The target is a helix-turn-helix type 11 domain-containing protein from Prevotellaceae.

Target sequence: MELRNEIHRLNSLHRLIKMCNTGSPDELAHKLHISKRHLYNVLDDLRALGAKIDYSRSDYTFYYTNSFELHLVLII

Starting antibody Fv, numbered sequentially along each chain: VH: EVQLVQSGAEVKKPGESLKISCKGSGYTYNAGTFGWVRQMPGKGLEWMGIIKLVNSDTRYSPSFQGQVTISADKSISTAYLQWSSLKASDTAMYYCARNSGDHPSFAFWGQGTLVTVSS VL: DIQMTQSPSSLSASVGDRVTITCRASQSIIIDLNWYQQKPGKAPKLLIYAADNLESGVPSRFSGSGSGTDFTLTISSLQPEDFATYYCQQDYVFPFTFGQGTKVEVK

Backbone model:
């Protein structure tokens, strides 16, 4: 159950970064219903999986700088 | 409010070049992703490709790779779709789209640009 | 590439009918499934995103459900303005792909 929630959150974050549509760190944490501290932990989890993530202050978005794809399996 | 305004309809001959545009406005979406969708007469919708404004990262659907060029000018919030040599089979409606500010799905759509290539 | 297959390809319905359209993905897309409505000569309009989220301004008679590979769009009580073609579309991985469309016709 807790793993399923983290998988959904990770997928949501991945989709937002992939499409360059995250907003600021505050806005992104709000969209995901988590704290900023938790957000940075999830971003680090993506980095540990091989993602290279930058933030654009002028465009208010996180974005990938490498060819990163995340494939998740729902556990029902 | 986000708006996408596309350039006007085009009537061209085979072999001619063409560049059509999609200008976005409405502020808070200075970043985000533009995409181009083709709809051939009487047919369904086909994603052609996308471009991420933050770094101009561009991805093409396989059937359009090498057939068109997608580009953008971030300073004027404009995406482009261009052909170096049009074919009669390029006759179609072309839509641009942009992802939402609240979620990553393509919520904003241009009015379409009809391209007619008569042979 | 992920293929999206809609069923049916077309249907005839009357105002007030409950309409159900299905969409099947060739592999799991989790919940990354959108529904669009398109009327002749108009751009597609986003109705549902992430399987079951109603886009702002879309009437509540529209709803979506499903996860994994099987998804459904439901119109609880068809209105005259709902006669249109409906497309599902996955945005799980690029290239994003549409279903072939379902035309909802009067009668």
């Amino acid at each position: 159950m807790e793993l399923r929630n983290e998988i959904h959150r990770l997928n949501s974050l991945h989709r937002l970064i992939k499409m360059c549509n995250t907003g600021s760190p505050d806005e992104l944490a709000h969209k995901l219903h988590i704290s900023k501290r938790h957000l940075y932990n999830v971003l680090d989890d993506l980095r540990a999986l091989g993602a290279k993530i930058d933030y654009s202050r002028s465009d208010y978005t996180f974005y990938y700088t490498n060819s990163f794809e995340l494939h998740l399996v729902l556990i029902i | 409010e986000v708006q996408l305004v596309q350039s006007g309809a085009e009537v061209k001959k085979p072999g001619e070049s063409l560049k059509i545009s999609c200008k976005g406005s409405g502020y808070t979406y200075n970043a985000g992703t533009f995409g181009w969708v083709r709809q051939m007469p009487g047919k369904g919708l086909e994603w052609m490709g996308i471009i991420k404004l933050v770094n101009s990262d561009t991805r093409y659907s396989p059937s359009f790779q090498g057939q068109v060029t997608i580009s953008a000018d971030k300073s004027i919030s404009t995406a482009y779709l261009q052909w170096s040599s049009l074919k009669a089979s390029d006759t179609a409606m072309y839509y641009c789209a942009r992802n939402s500010g609240d979620h990553p799905s393509f919520a904003f759509w241009g009015q379409g640009t009809l391209v007619t290539v008569s042979s | 590439d992920i293929q999206m297959t809609q069923s049916p390809s077309s249907l005839s319905a009357s105002v007030g009918d409950r309409v159900t359209i299905t969409c099947r993905a060739s592999q799991s897309i989790i919940i990354d499934l959108n529904w669009y409505q398109q009327k002749p000569g108009k751009a597609p309009k986003l109705l549902i995103y992430a399987a079951d989220n109603l886009e702002s301004g879309v009437p509540s008679r529209f709803s979506g459900s499903g996860s994994g590979t099987d998804f459904t769009l439901t119109i609880s009580s068809l209105q005259p303005e709902d006669f249109a073609t409906y497309y599902c579309q996955q945005d799980y991985v690029f290239p994003f792909t549409f279903g072939q469309g379902t035309k909802v016709e009067v009668k």

All structures and binding outcomes here come from computer modelling, and none has been measured.

What does heavy Y29F+N99Q with light V93L do? Heavy Tyr29 has no steady contact, heavy Asn99 in CDR-H3 hydrogen-bonds to the target's Met19 backbone and lies against its Asn21, and light Val93 touches target His71. The variant is predicted to weaken binding. It has no reliable pose, though one possibility is that the longer glutamine fits poorly beside target Met19.

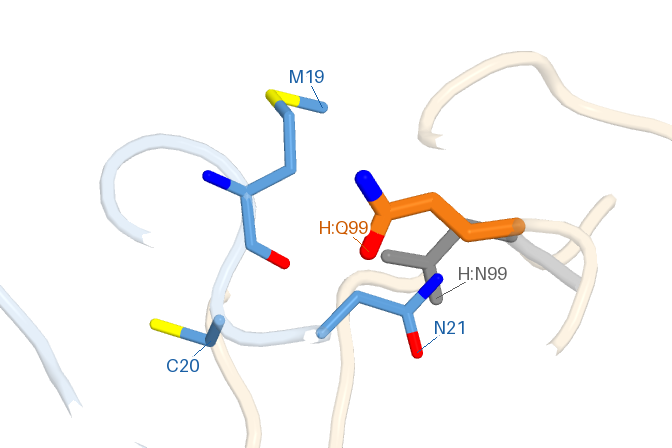
Heavy N99Q near target Met19, Cys20 and Asn21, with the old side chain gray, the new one orange and target residues blue. Each close-up shows one of several predicted models, with close polar atoms joined by dashes; some don't hold up in repeat predictions, and the text doesn't count them.

How does heavy N55Y+S100G+D102W compare? Heavy Asn55 rests on target Tyr63, the backbone of heavy Ser100 bonds to target Asn21, and heavy Asp102 grazes target Lys31. Predicted affinity decreases. With no trustworthy pose, we can only suspect the two bulky rings or a glycine that loosens CDR-H3.

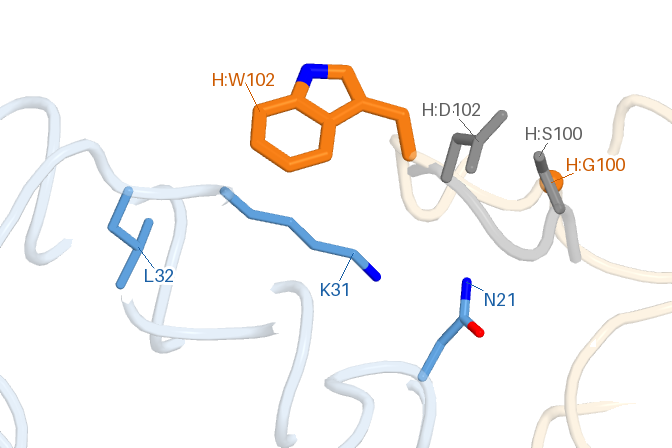
Heavy D102W+S100G near target Asn21, Lys31 and Leu32.

What about heavy V54Y with light D32K? Heavy Val54 in CDR-H2 sits against target Cys20, Asp59 and Tyr63. Light Asp32 in CDR-L1 hydrogen-bonds to target Asn11 and forms a salt bridge with target Arg15. This is a poorer predicted binder, and its placement is uncertain. Lysine may repel the arginine, and tyrosine may overfill the valine's niche.

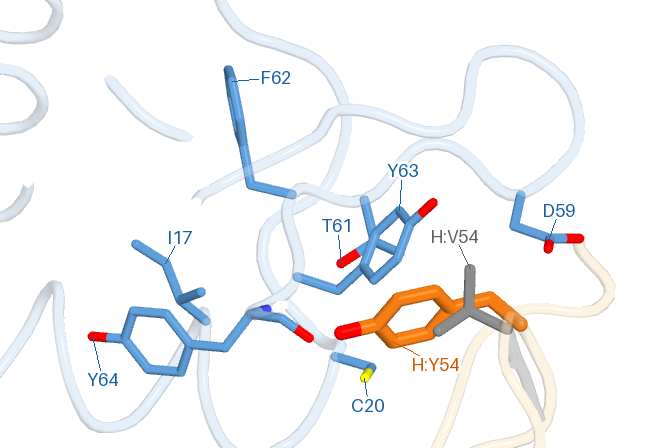
Heavy V54Y laid onto the earlier pose, near target Cys20, Asp59, Thr61 and Tyr63.

Where does heavy G32F+D102H+P104D lead? Heavy Gly32 shares a backbone hydrogen bond with target Cys20, heavy Asp102 brushes target Lys31, and heavy Pro104 lies on the target helix at Arg15, Leu16 and Met19. The combination is computed to be unfavorable, with no dependable pose. A charge may be costly against leucine and methionine, and phenylalanine may crowd the close backbone approach.

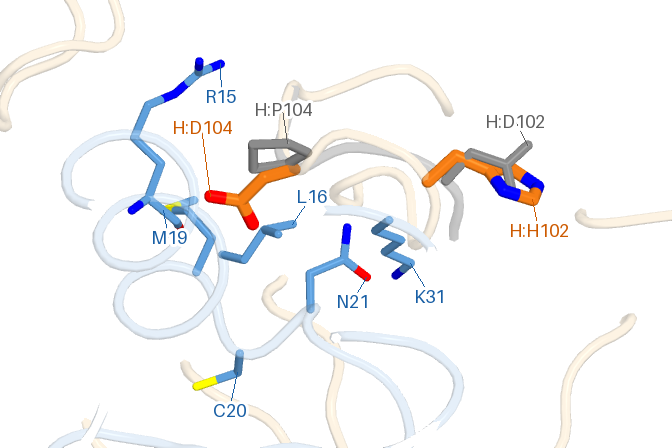
Heavy P104D+D102H laid onto the earlier pose, near target Arg15, Leu16, Met19 and Lys31.

What comes of heavy N99P+D102E? Heavy Asn99 still bonds to the target's Met19 backbone and touches its Asn21, while heavy Asp102 hardly reaches target Lys31. The pair is predicted to strengthen binding and becomes the incumbent. Yet heavy Pro99 only skims target Met19 and Asn21, and heavy Glu102 has no steady partner. Heavy Gly32 also loses its bond to target Cys20. The contacts do not explain the gain, although proline may stiffen CDR-H3 in a useful shape.

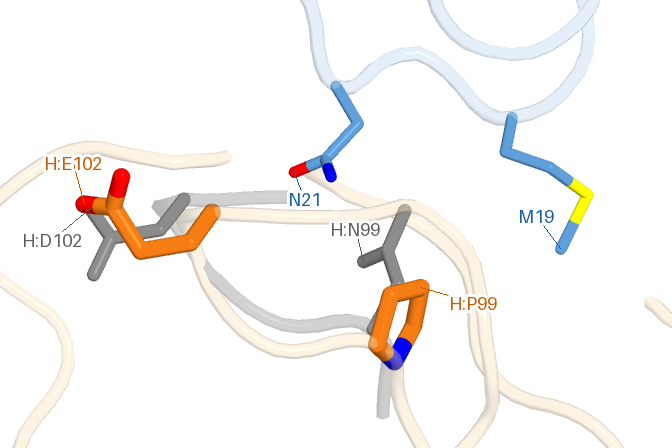
Heavy N99P+D102E near target Met19 and Asn21.

How does heavy N55V+P99M with light F94Y fare? Heavy Asn55 now just brushes target Tyr63 and Tyr64, heavy Pro99 skims target Met19 and Asn21, and light Phe94 presses on target Lys18 and Met19. Predicted affinity decreases sharply, and no convincing pose emerges. Both longer side chains tried at heavy 99 belong to losing variants, which hints at limited room, though neither is tested alone.

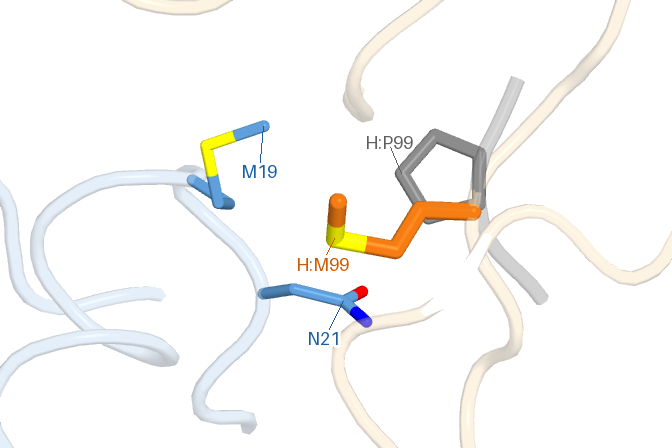
Heavy P99M near target Met19 and Asn21.

What is the effect of heavy T33P+P104S? Heavy Thr33 in CDR-H1 touches target Met19 and hydrogen-bonds to its backbone, while heavy Pro104 covers target Arg15 and Met19. The variant is predicted to be damaging. Heavy Pro33 keeps the touch but cannot donate the bond. Heavy Ser104 stays on target Met19 and bonds to target Asn21, but leaves Arg15. The heavy His103 bond to target Asn21 and the light Asp32 bond to target Asn11 also disappear, so the losses probably outweigh the new contacts.

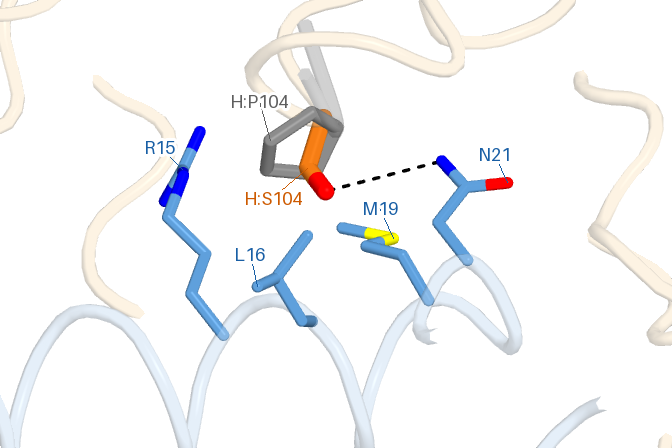
Heavy P104S near target Arg15, Leu16, Met19 and Asn21.

What happens with heavy S100F and light D91V+V93I? Heavy Ser100 bonds through its backbone to target Asn21. In CDR-L3, light Asp91 forms a salt bridge with target Arg15, and light Val93 meets target His71. The result is a much poorer predicted binder that cannot be placed reliably. Valine cannot pair with the arginine's charge, which is a plausible cause.

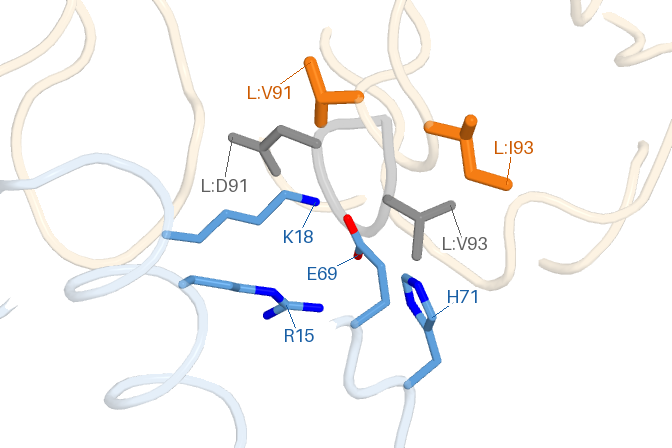
Light V93I+D91V near target Arg15, Lys18, Glu69 and His71.

And heavy V54N with light D91F? Heavy Val54 nestles among target Cys20, Asp59 and Tyr63, and light Asp91 pairs with target Arg15. These replacements are computed to be strongly unfavorable, leaving no credible pose. The salt bridge is again ruled out, and polar asparagine may suit the cysteine and tyrosine surface less well than valine.

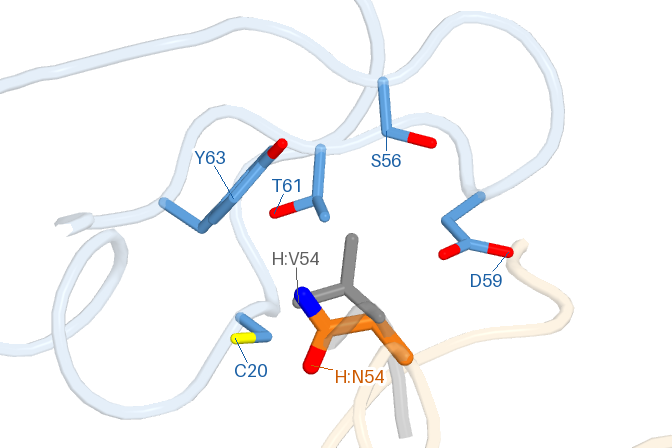
Heavy V54N near target Cys20, Asp59, Thr61 and Tyr63.

What follows from heavy G101S with light I31D? Heavy Gly101 makes a backbone hydrogen bond to target Lys31, and light Ile31 only grazes target His8. The variant is predicted to be advantageous and takes over as the incumbent. Heavy Ser101 keeps the backbone bond, while light Asp31 rests against target His8 and hydrogen-bonds to it. A polar partner likely suits this histidine better, though serine may also steady CDR-H3.

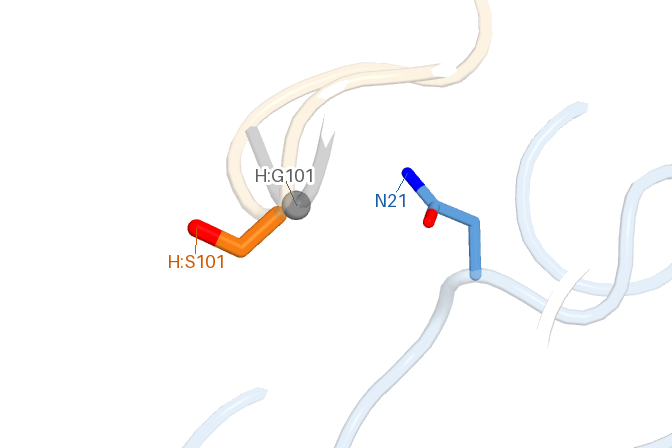
Heavy G101S near target Asn21.

How does heavy Y29S+S101G with light Y92L turn out? Heavy Tyr29 by now bonds to target Glu27 and leans on target Tyr60, and heavy Ser101 holds target Lys31 through its backbone. Light Tyr92 bonds through its backbone to target Lys18 and also reaches the target's Leu72 backbone. The set is predicted to weaken binding greatly, and the pose is unresolved. Leucine lacks tyrosine's reach and hydroxyl, which may matter, as may the restored glycine.

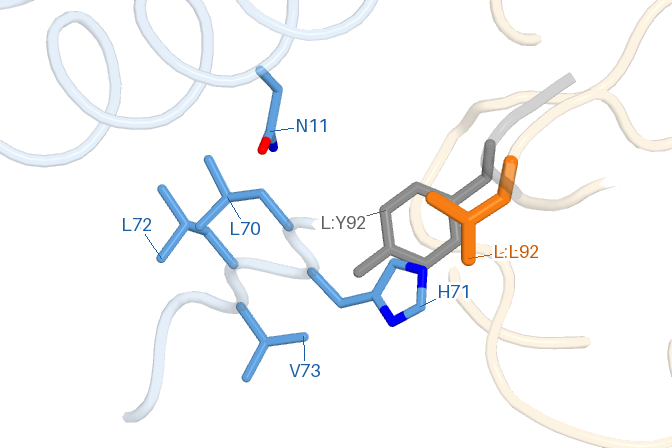
Light Y92L near target Asn11, Leu70, His71 and Leu72.

What does heavy Y29N+K52P+S101K bring? Heavy Tyr29 contacts target Glu27 and Tyr60, heavy Lys52 bonds to the target's Lys18 backbone and touches its Cys20, and heavy Ser101 bonds to target Lys31. Predicted affinity increases, making this the incumbent. Heavy Asn29 retains only target Tyr60, heavy Pro52 only target Cys20, and heavy Lys101 the same backbone bond. Heavy Ile50 takes over from heavy Phe106 against target Met19, and light Ile30 meets target Asn11. The two lost hydrogen bonds appear dispensable, perhaps because proline shapes CDR-H2 for a closer fit.

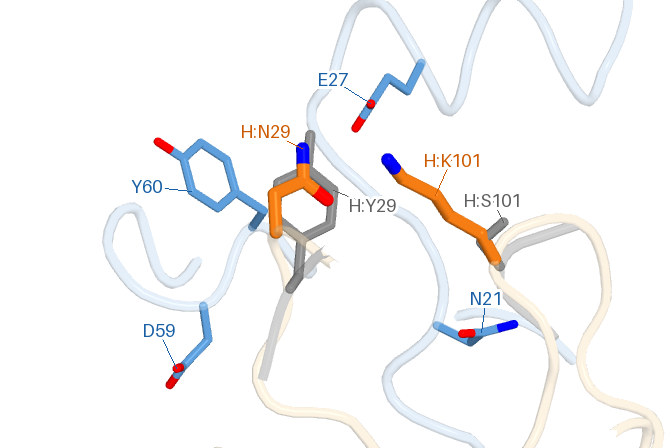
Heavy Y29N+S101K near target Asn21, Glu27, Asp59 and Tyr60.

What about heavy T33R with light D32L+D91T? Heavy Thr33 bonds to the target's Met19 backbone, both light-chain aspartates form salt bridges with target Arg15, and light Asp32 also bonds to target Asn11. The variant is predicted to be severely damaging and has no reliable pose. Removing both acids while adding an arginine probably suits this positively charged helix badly.

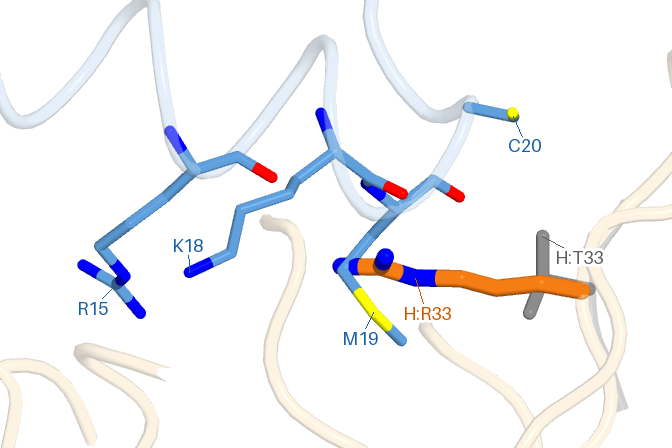
Heavy T33R laid onto the earlier pose, near target Arg15, Lys18, Met19 and Cys20.

How does light D32S+A50Q+F96S compare? Light Asp32 engages target Asn11 and Arg15, light Ala50 in CDR-L2 scarcely reaches that arginine, and light Phe96 lies on target Lys18 and Met19. This is a better predicted binder and the new incumbent. Light Ser32 keeps the bond to target Asn11, light Gln50 bonds to target Ser12 and Arg15, and light Ser96 has no steady contact. Light Asp31 adds a bond to target Asn11, and light Asp91 a backbone bond to target Lys18. This wider polar network may compensate for the lost ring and salt bridge, with light Asp91 still supplying a negative charge.

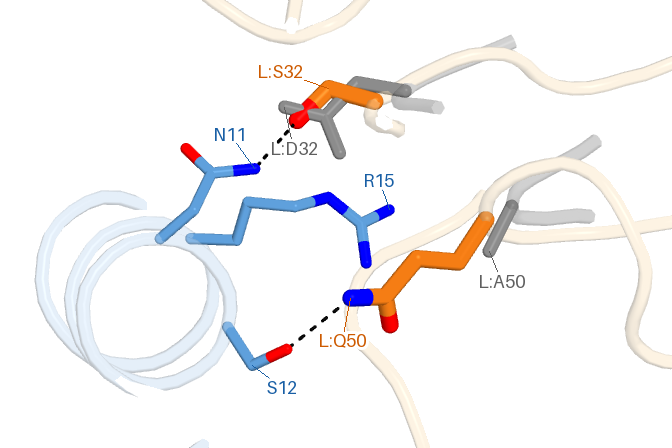
Light D32S+A50Q near target Asn11, Ser12 and Arg15.

What results from heavy T33N+P104Y with light D31N? Heavy Thr33 touches and bonds to target Met19, heavy Pro104 covers target Arg15, Leu16 and Met19, and light Asp31 contacts target His8 and Asn11. The variant is computed to be unfavorable. The new residues keep these contacts, except that heavy Asn33 retains only the hydrogen bond. However, heavy Ser105 and light Gln50 lose their bonds to target Arg15, and heavy Arg59 comes close to the like-charged target Lys18. Despite new backbone bonds elsewhere, tyrosine's bulk may disturb the network around the arginine.

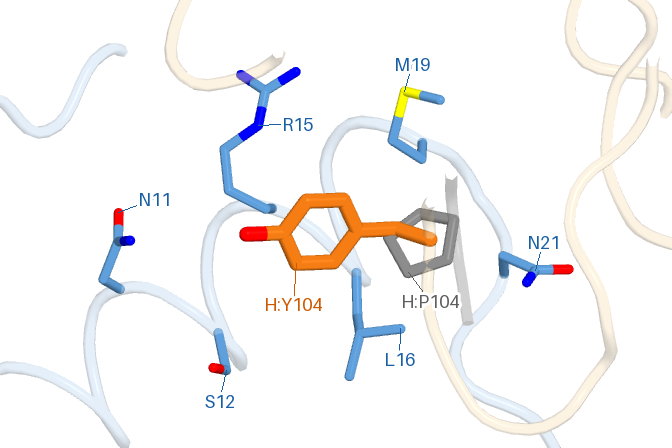
Heavy P104Y near target Arg15, Leu16, Met19 and Asn21.

The incumbent therefore stands as the best design, carrying heavy Y29N+K52P+N99P+G101K+D102E and light I31D+D32S+A50Q+F96S. It is a far better predicted binder than the start, with a confidently modelled interface.

Final sequence: VH: EVQLVQSGAEVKKPGESLKISCKGSGYTNNAGTFGWVRQMPGKGLEWMGIIPLVNSDTRYSPSFQGQVTISADKSISTAYLQWSSLKASDTAMYYCARPSKEHPSFAFWGQGTLVTVSS VL: DIQMTQSPSSLSASVGDRVTITCRASQSIIDSLNWYQQKPGKAPKLLIYQADNLESGVPSRFSGSGSGTDFTLTISSLQPEDFATYYCQQDYVFPSTFGQGTKVEVK

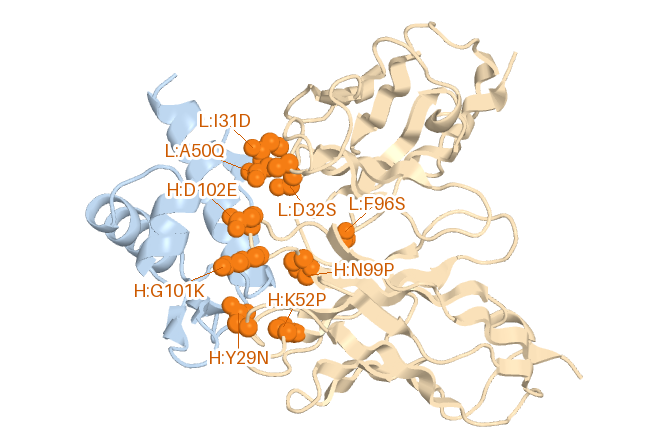
The final complex, with the target pale blue, the binder pale orange and side chains that differ from the start as orange spheres.

The predictions favor a binder centered on the target helix from Ile7 to Met19. Target Arg15 is best served by an acid at light 91, supported by hydrogen bonds from light Gln50 and heavy Ser105. Target His8 and Asn11 suit short polar side chains such as light Asp31 and Ser32, with light Ile30 alongside. Target Met19 wants nonpolar cover from heavy Ile50, heavy Pro104 and light Phe94, plus a bond to its backbone from heavy Thr33.

Around that core, the models favor compact heavy Pro52 and Val54 against target Cys20, heavy Pro99 beside target Asn21, and light Tyr92 reaching the backbone of target Leu70 and Leu72. The CDR-H3 backbone holds target Asn21 and Lys31, while heavy Lys74 in the framework pairs with target Asp59.

Avoid adding positive charge near target Arg15, lengthening heavy 99, or replacing light Asp91 or heavy Thr33, Val54 or Pro104. Every variant that does so is a poorer predicted binder, although each carries several replacements, so the role of any single one remains an inference.